# Reshaping an antibody Fv against the AFA-III adhesin operon regulatory protein

The binder covers a largely helical patch on the AFA-III adhesin operon regulatory protein of Escherichia coli. On this surface a tyrosine and a tryptophan lie among glutamates and other polar residues, next to a loop containing a proline.

Target sequence: MRERYLYLADTPQGILMSGQVPEYQFWLLAEISPVHSEKVINALRDYLVMGYNRMEACGRHSVSPGYFSGALKRFQRVSQTVYRLVPFYFPEAGHEVHRGE

Starting antibody Fv: VH: EVQLVESGGGLVQPGGSLRLSCAASGFTLSNLQMNWVRQAPGKGLEWVGEIRGKSYSYTTHYAESVKGRFTISRDDSKNSLYLQMNSLKTEDTAVYYCARPPGGGGGPTPSSPYWDPWGQGTTVTVSS VL: DIVMTQTPLSLSVTPGQPASISCKSSQSLKLYRNRYSLNWVLQKPGQSPQRLIYEVSNRDSGVPDRFSGSGSGTDFTLKISRVEAEDVGVYYCMQKLLLLTFGQGTKLEIK

Modelled complex:
């Protein structure tokens, strides 16, 4: 199980940063996210994909900052969980992994 | 105003090399995925390759027709994108455009997704 | 790679008459719910490509309302309700789900 635990190392992998999320990655995450309000999803897209700051994103879509903050945390958790799932879909047999031999 | 300006085209012999540049103004490249697209005379648009932003370690992908010969790079401090073309073939003759994809990072507009006009392109002619 | 197939490749239209261009993709262009990564670009003679329609049906700024887009899944259509002389050029569908790909282009001419 060493190979699986490489992805559980103490690392900030899967964290989404403002303005840095590719469009299609954002929409895939939105599809599996518990965030369902279209206003909130559009505010999240403004922030994560387009690079608006939080106040701008919230203002453009009439979303309260407190609700936005909670939705962003849930979105981040989804992204980090997806990152931890990657080894189950891409076994090392299909990807070269360097091991201490 | 958002602009992309390509330069560095010219006439070169088969087997030669050229380096194209793309200067961006009115927005910041630093985290954007950027593309090179070309159009051979009398033909349609063909994707050449992409380069991702700093958050994705500037990873690149290329069309099979140019893989191993072309290298995309960027200098975010100069707000510029580059295409190094080596081992040029006559089939590489085209107008080359740089392009920003829709929905990438950077400055938004209220009325549309994040689309910019394409520049005028720069012409590469590979001929004996 | 996602293959984009346009029909027809050439279209000759009398001014004032409608025109219709089809674009089919080799796989779904779905981004999310009813949103699709399908865009239309026009290249007028001697010019660089220019944006026309994004996300299937949204006209870019300054695009006349005689242009309309529709479709879903893998099948998309661009319609011009009344063709004008300024509409001549080559129309491309394009997508950016993963890697950027284009249709072959449809040349629109006035007869």
């Amino acid at each position: 199980m060493r190979e699986r635990y490489l992805y559980l190392a103490d690392t900030p992998q899967g964290i989404l940063m403002s303005g840095q999320v590719p469009e299609y990655q954002f929409w895939l995450l939105a599809e599996i996210s518990p965030v369902h309000s279209e206003k909130v999803i559009n505010a999240l897209r403004d922030y994560l994909v387009m690079g608006y700051n939080r106040m701008e994103a919230c203002g453009r879509h009439s979303v309260s900052p407190g609700y936005f903050s909670g939705a962003l945390k849930r979105f981040q958790r989804v992204s980090q969980t997806v990152y931890r799932l990657v080894p189950f879909y891409f076994p090392e047999a299909g990807h070269e992994v360097h091991r201490g031999e | 105003e958002v602009q992309l300006v390509e330069s560095g085209g010219g006439l070169v012999q088969p087997g030669g090399s050229l380096r194209l540049s793309c200067a961006a103004s009115g927005f910041t490249l630093s985290n954007l995925q950027m593309n090179w697209v070309r159009q051979a005379p009398g033909k349609g648009l063909e994707w050449v390759g992409e380069i991702r932003g700093k958050s994705y370690s500037y990873t690149t992908h290329y069309a099979e027709s140019v893989k191993g010969r072309f290298t995309i790079s960027r200098d975010d401090s100069k707000n510029s994108l580059y295409l190094q073309m080596n081992s040029l073939k006559t089939e590489d003759t085209a107008v080359y455009y740089c392009a920003r994809p829709p929905g990438g990072g950077g400055g938004p507009t209220p009325s549309s997704p994040y689309w910019d006009p394409w520049g005028q392109g720069t012409t590469v002619t590979v001929s004996s | 790679d996602i293959v984009m197939t346009q029909t027809p490749l050439s279209l000759s239209v009398t001014p004032g008459q409608p025109a219709s261009i089809s674009c089919k993709s080799s796989q779904s262009l779905k981004l999310y719910r009813n949103r699709y990564s399908l865009n239309w670009v026009l290249q007028k003679p001697g010019q660089s490509p220019q944006r026309l329609i994004y996300e299937v049906s949204n006209r870019d700024s300054g695009v006349p309302d005689r242009f309309s887009g529709s479709g879903s899944g893998t099948d998309f259509t661009l319609k011009i309700s009344r063709v004008e002389a300024e509409d001549v050029g080559v129309y491309y569908c394009m997508q950016k789900l993963l890697l950027l790909t284009f249709g072959q282009g449809t040349k629109l001419e006035i007869k």

All structures and binding outcomes described here are computed predictions, and none has been measured. Binder residues carry H: for the heavy chain or L: for the light chain, while target residues have no prefix. Numbering runs sequentially along each chain and follows no antibody scheme.

At the start, the light chain covers the aromatic pair. L:Leu31 lies against Tyr24 and Trp27, L:Tyr32 and L:Arg35 meet Trp27, and L:Leu97 and L:Leu98 meet Tyr24. The heavy chain reaches Gln20, Pro22 and Gln25 through CDR-H2, and Val49 through CDR-H3. Each trial applies its swaps to the running best, initially this design, and is compared with it.

Trial 1. H:Gly105Pro/H:Pro108Lys/L:Leu31Phe scores about level with the starting design and is set aside. Beforehand, H:Gly105 in CDR-H3 shares a backbone hydrogen bond with Val49, H:Pro108 has no consistent partner, and L:Leu31 in CDR-L1 covers the aromatic pair. The variant cannot be placed reliably on the target, so its contacts offer no explanation.

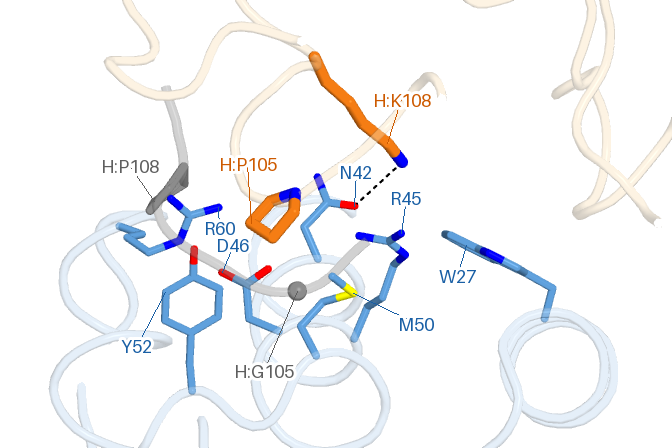
H:Gly105Pro/H:Pro108Lys near Arg45, Met50 and Tyr52, with the old binder laid onto the new pose, old side chains in gray, new ones in orange and target residues in blue. Here and below, any dashes link polar atoms that lie close in one sampled model; some don't hold up in repeat predictions, and the text doesn't count them.

Trial 2. H:Ser55Thr/H:Gly103Tyr/L:Arg35Asp underperforms in silico and is dropped. In the running best, H:Ser55 rests on Gln20, H:Gly103 in CDR-H3 only grazes the target, and L:Arg35 in CDR-L1 lies on Trp27 and hydrogen-bonds to Asn42. A short, acidic aspartate may be a poor substitute for that arginine, but the new pose is uncertain and no single swap can be blamed.

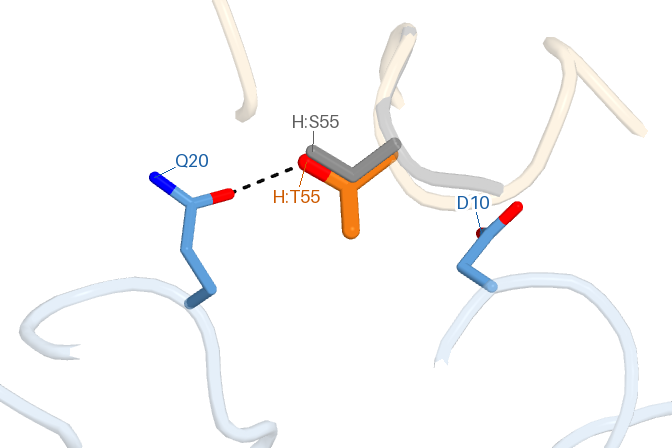
H:Ser55Thr with Asp10 and Gln20, the old binder overlaid on the new pose.

Trial 3. H:Ser55Ala/H:Thr109Ser/H:Trp115Tyr comes out ahead in the prediction and becomes the running best. H:Ala55 in CDR-H2 rests on Gln20 as the serine does. In CDR-H3, H:Ser109 still just brushes Tyr52, and neither H:Trp115 nor H:Tyr115 makes a lasting contact. The pose shifts, and the backbone of H:Gly104 gains a hydrogen bond to Glu23. The benefit may come from this reseating, since the swapped residues' own contacts do not explain it.

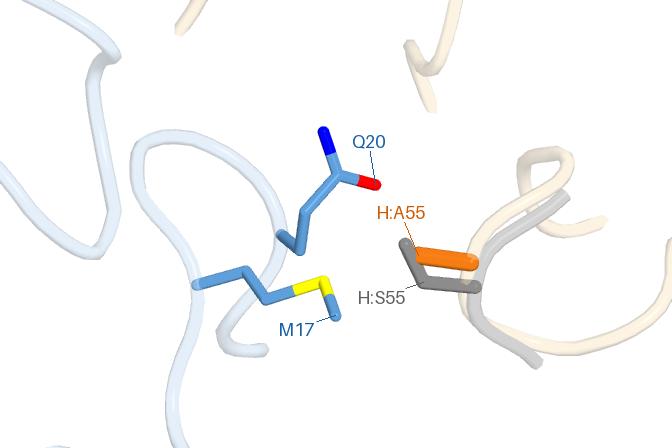
H:Ser55Ala with Met17 and Gln20, the old binder overlaid on the new pose.

Trial 4. H:Gly104His leaves the prediction essentially unchanged and is not kept. This CDR-H3 position gives up its backbone hydrogen bond to Glu23 for one to Arg45, while the histidine leans on Glu23. Elsewhere, H:Tyr56 trades Gln20 for Tyr7, and H:His61 and H:Ser109 gain hydrogen bonds. Added contacts in a model need not mean stronger predicted binding.

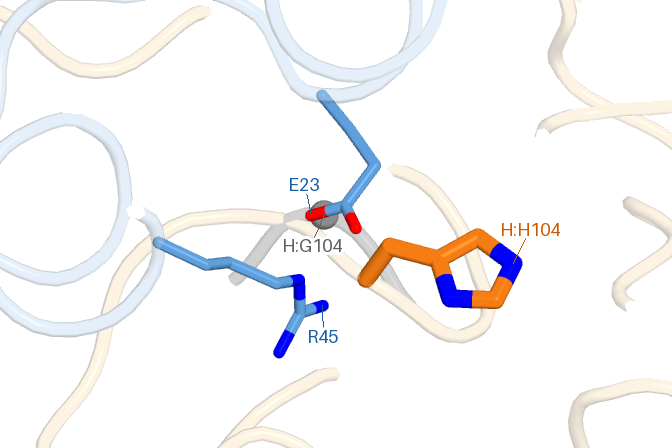
H:Gly104His beside Glu23 and Arg45.

Trial 5. H:Pro110Gly/H:Tyr114Arg/L:Asn34Asp roughly ties with the running best, which stays. None of the three original residues engages the target consistently. Afterward, H:Arg114 in CDR-H3 lies against Met50 and hydrogen-bonds to its backbone, H:Gly110 skims Arg60, and L:Asp34 in CDR-L1 remains unengaged. The shifted pose loses packing on Gln20 and a salt bridge between L:Arg33 and Glu38, so gains and losses may cancel.

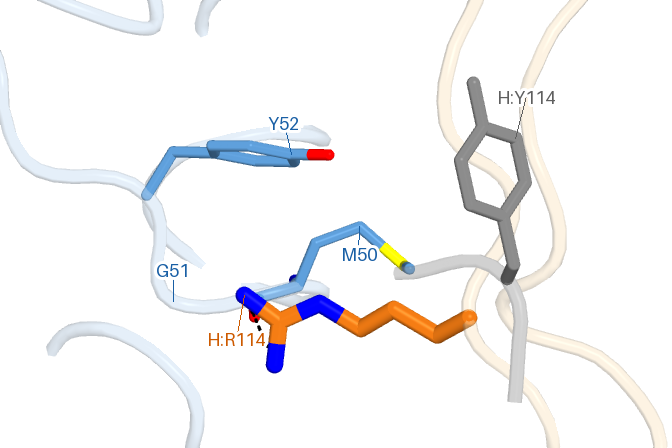
H:Tyr114Arg with Met50, Gly51 and Tyr52.

Trial 6. H:Arg52Trp scores above the running best and is carried forward. The arginine in CDR-H2 contacts Tyr7, whereas the tryptophan spans both Tyr7 and Pro22. A broad indole probably suits these two rings better than a flexible, charged side chain does. H:Tyr56 also moves from Gln20 to Tyr7 and L:Arg33 gains a hydrogen bond to the His36 backbone, although H:Gly104 loses its bond to Glu23.

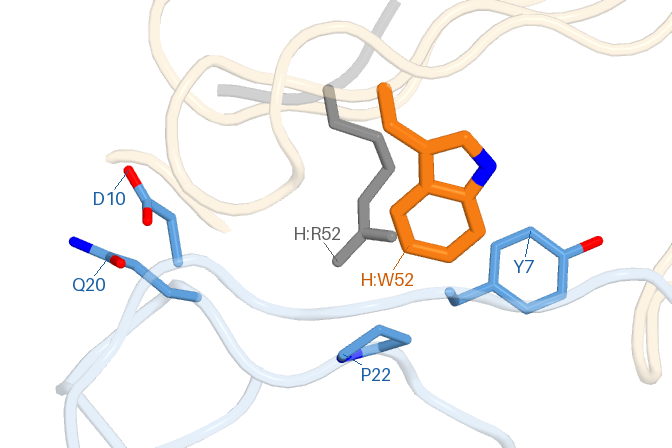
H:Arg52Trp among Tyr7, Asp10, Gln20 and Pro22.

Trial 7. L:Leu31Phe comes out far behind in the prediction and is discarded. Leucine touches both Tyr24 and Trp27, but phenylalanine keeps only Trp27. The pose shifts, separating H:Trp52 from Pro22 and H:His61 from Tyr7. The larger, rigid ring seems to fit poorly in this arrangement. The same swap brings no net penalty in trial 1, but there it has companions, a different background and an uncertain pose.

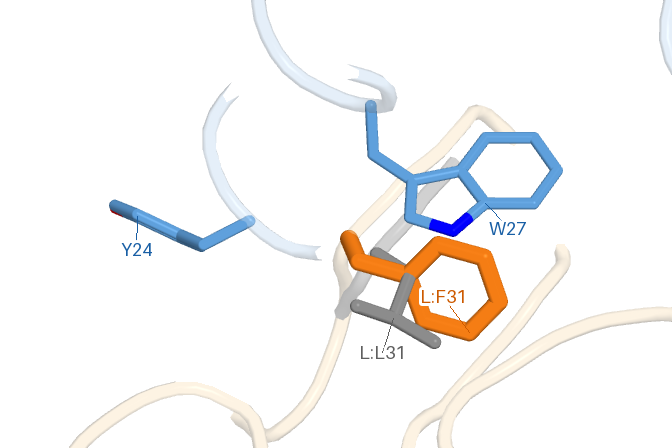
L:Leu31Phe beside Tyr24 and Trp27.

Trial 8. With H:Tyr114His/L:Arg33Lys/L:Leu99Pro, the design scores below the running best and is not retained. L:Arg33 in CDR-L1 forms a salt bridge with Glu38 and hydrogen-bonds to the His36 backbone, while the lysine merely grazes Glu31 and His36. H:His114 has no stable contact, like the tyrosine, and L:Pro99 in CDR-L3 keeps the leucine's contact with Tyr5. L:Glu55 also loses a salt bridge with Arg45. The missing charge pairs could explain the decline, though the responsible swap is unclear.

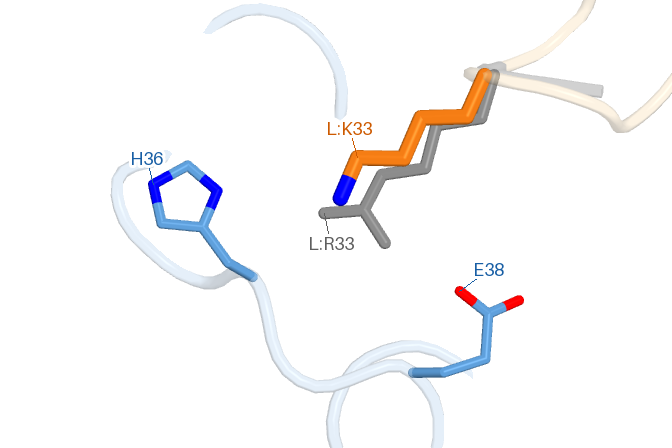
L:Arg33Lys with His36 and Glu38.

Trial 9. L:Arg33Lys alone performs on a par with the running best in silico, and the arginine stays. This time lysine preserves the Glu38 salt bridge, though it loses the bond to His36. A positive charge that reaches Glu38 therefore appears sufficient. The decline in trial 8 probably involves the other swaps or their combination with this one.

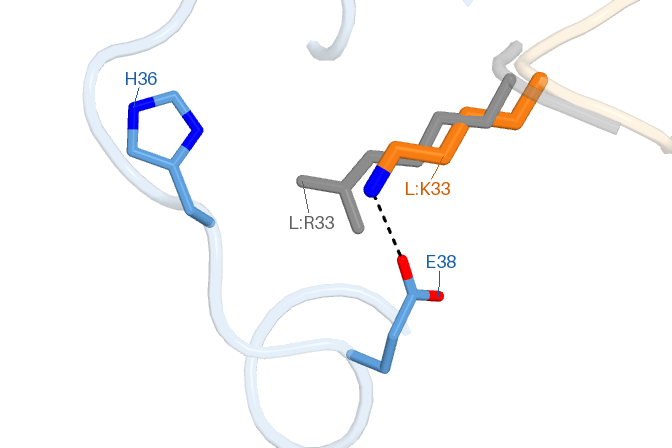
L:Arg33Lys as a single swap, near His36 and Glu38.

Trial 10. H:Tyr56Asn scores far below the running best and is rejected. The CDR-H2 tyrosine nestles against Tyr7, Leu8, Ala9 and Pro22 and hydrogen-bonds to Gln25. Asparagine instead touches Gln20 and bonds to its backbone, with the binder in a different pose. The small amide presumably cannot supply either the ring's surface or its reach.

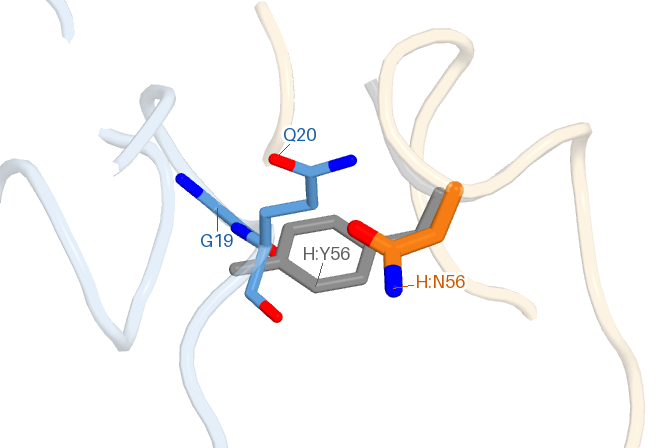
H:Tyr56Asn with Gly19 and Gln20, the old binder overlaid on the new pose.

Trial 11. H:Pro108Ser comes out behind in the prediction, so the proline remains. By now this CDR-H3 proline rests on Tyr52, and serine finds no regular partner. The pose shifts and the salt bridge from L:Glu55 to Arg45 disappears. Proline likely offers both a nonpolar face for the tyrosine ring and stiffness in a glycine-rich loop. It lacks this contact in the design used for trial 1, which may be why replacing it there shows no net cost.

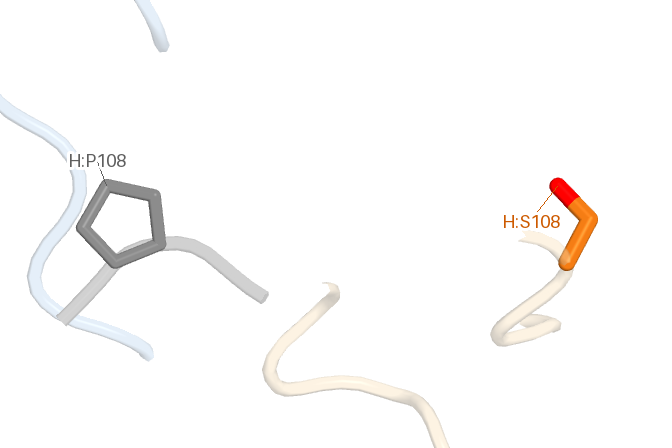
H:Pro108Ser, with the old binder overlaid on the new pose and no target residue near enough to draw.

Trial 12. H:Gly106Pro/H:Tyr114Arg/L:Tyr32Phe scores much the same as the running best and is left behind. H:Gly106 brushes Met50, and the proline adds only a faint touch on Tyr52. H:Arg114, like the tyrosine it replaces, has no consistent contact here. In CDR-L1, L:Phe32 retains the tyrosine's packing against Trp27, Ala30, Glu31 and Ile41, suggesting that the ring matters more than the hydroxyl.

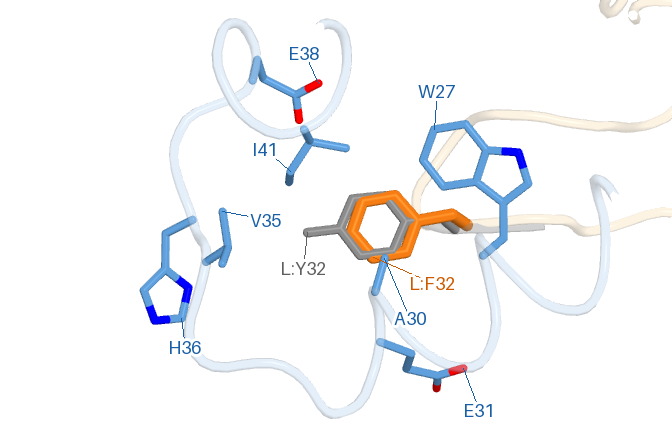
L:Tyr32Phe among Trp27, Ala30, Glu31 and Ile41.

Trial 13. H:Tyr56Phe underperforms by a wide margin in silico, and the tyrosine is retained. Removing just the hydroxyl eliminates the Gln25 hydrogen bond, and the ring keeps only Pro22 of its former partners. As the pose shifts, H:Trp52 and H:His61 both leave Tyr7. Together with trial 10, this suggests that the position needs a ring for packing and a hydroxyl to hold it in place.

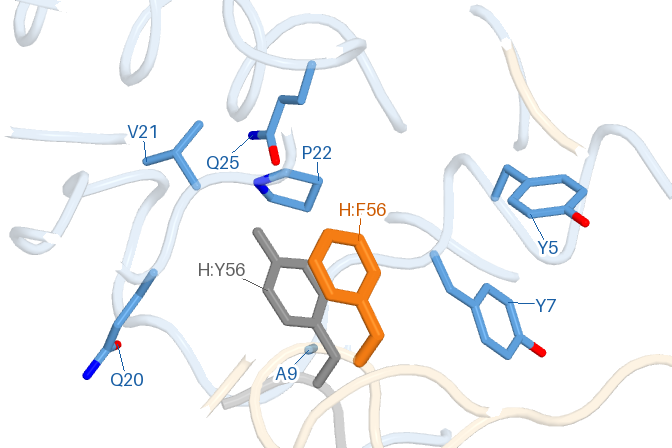
H:Tyr56Phe with Tyr7, Ala9, Pro22 and Gln25.

Trial 14. H:Gly105Pro/H:Gly106Lys/L:Tyr32Phe outperforms the running best in silico and replaces it. Both glycines only skim Met50. H:Pro105 now presses against Arg45, H:Lys106 lightly touches Met50 and Tyr52, and L:Phe32 keeps the tyrosine's contacts. New hydrogen bonds run from H:Ser57, H:His61 and H:Ser112 to the backbones of Leu8, Leu6 and Met50, respectively. Replacing two glycines may steady CDR-H3, but no swap is isolated, and H:Gly105Pro and L:Tyr32Phe each also appear in a trial that ends level.

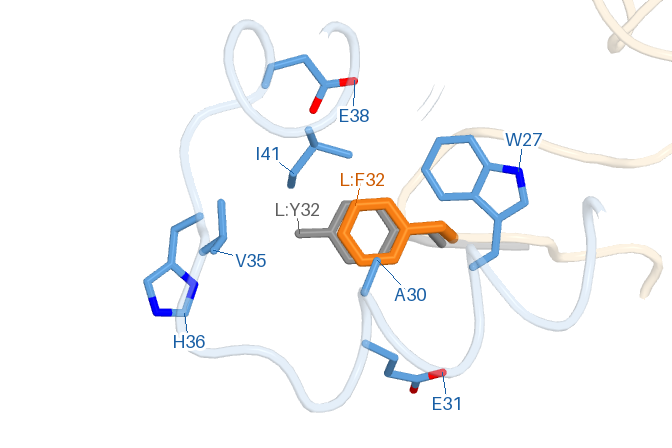
L:Tyr32Phe with Trp27, Ala30, Glu31, Ile41 and neighboring target residues.

The best design overall carries H:Arg52Trp/H:Ser55Ala/H:Gly105Pro/H:Gly106Lys/H:Thr109Ser/H:Trp115Tyr/L:Tyr32Phe. It comes out far ahead of the start in the prediction, and its interface is modelled with moderate confidence.

Final sequence: VH: EVQLVESGGGLVQPGGSLRLSCAASGFTLSNLQMNWVRQAPGKGLEWVGEIWGKAYSYTTHYAESVKGRFTISRDDSKNSLYLQMNSLKTEDTAVYYCARPPGGPKGPSPSSPYYDPWGQGTTVTVSS VL: DIVMTQTPLSLSVTPGQPASISCKSSQSLKLFRNRYSLNWVLQKPGQSPQRLIYEVSNRDSGVPDRFSGSGSGTDFTLKISRVEAEDVGVYYCMQKLLLLTFGQGTKLEIK

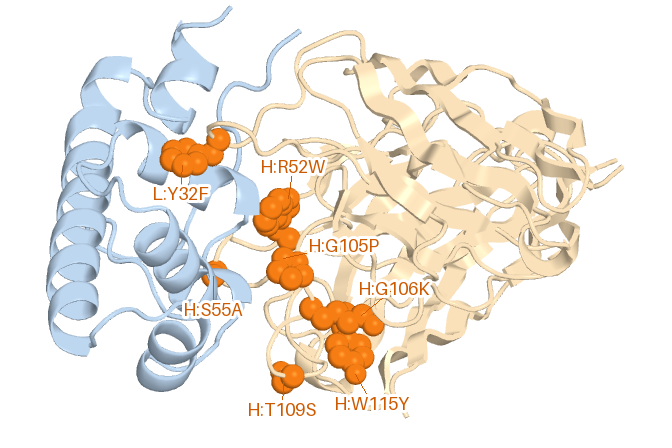
The whole final complex, with the target in pale blue, the binder in pale orange and side chains that differ from the start as orange spheres.

The predictions favor a binder that covers Tyr7 and Pro22 with aromatic side chains. H:Trp52 spans both, and H:Tyr56 joins it while hydrogen-bonding to Gln25. Asparagine or even phenylalanine in place of that tyrosine is strongly disfavored. Over Tyr24 and Trp27, the predictions prefer L:Leu31 to a bulkier phenylalanine, with L:Leu97 and L:Leu98 adding nonpolar contact to Tyr24. Either L:Tyr32 or L:Phe32 can supply the ring that covers Trp27, Ala30, Glu31 and Ile41.

Around these anchors, the favored models pair Glu38 with a positive side chain, L:Arg33 or L:Lys33, and pair Arg45 with the acidic L:Glu55. CDR-H3 presents H:Pro105 to Arg45 and H:Pro108 to the stretch from Met50 to Tyr52, where a small polar serine fares worse. Above all, the predictions argue against swaps that pull the binder away from Tyr7, Pro22 or Tyr24, even when the altered pose offers new contacts elsewhere.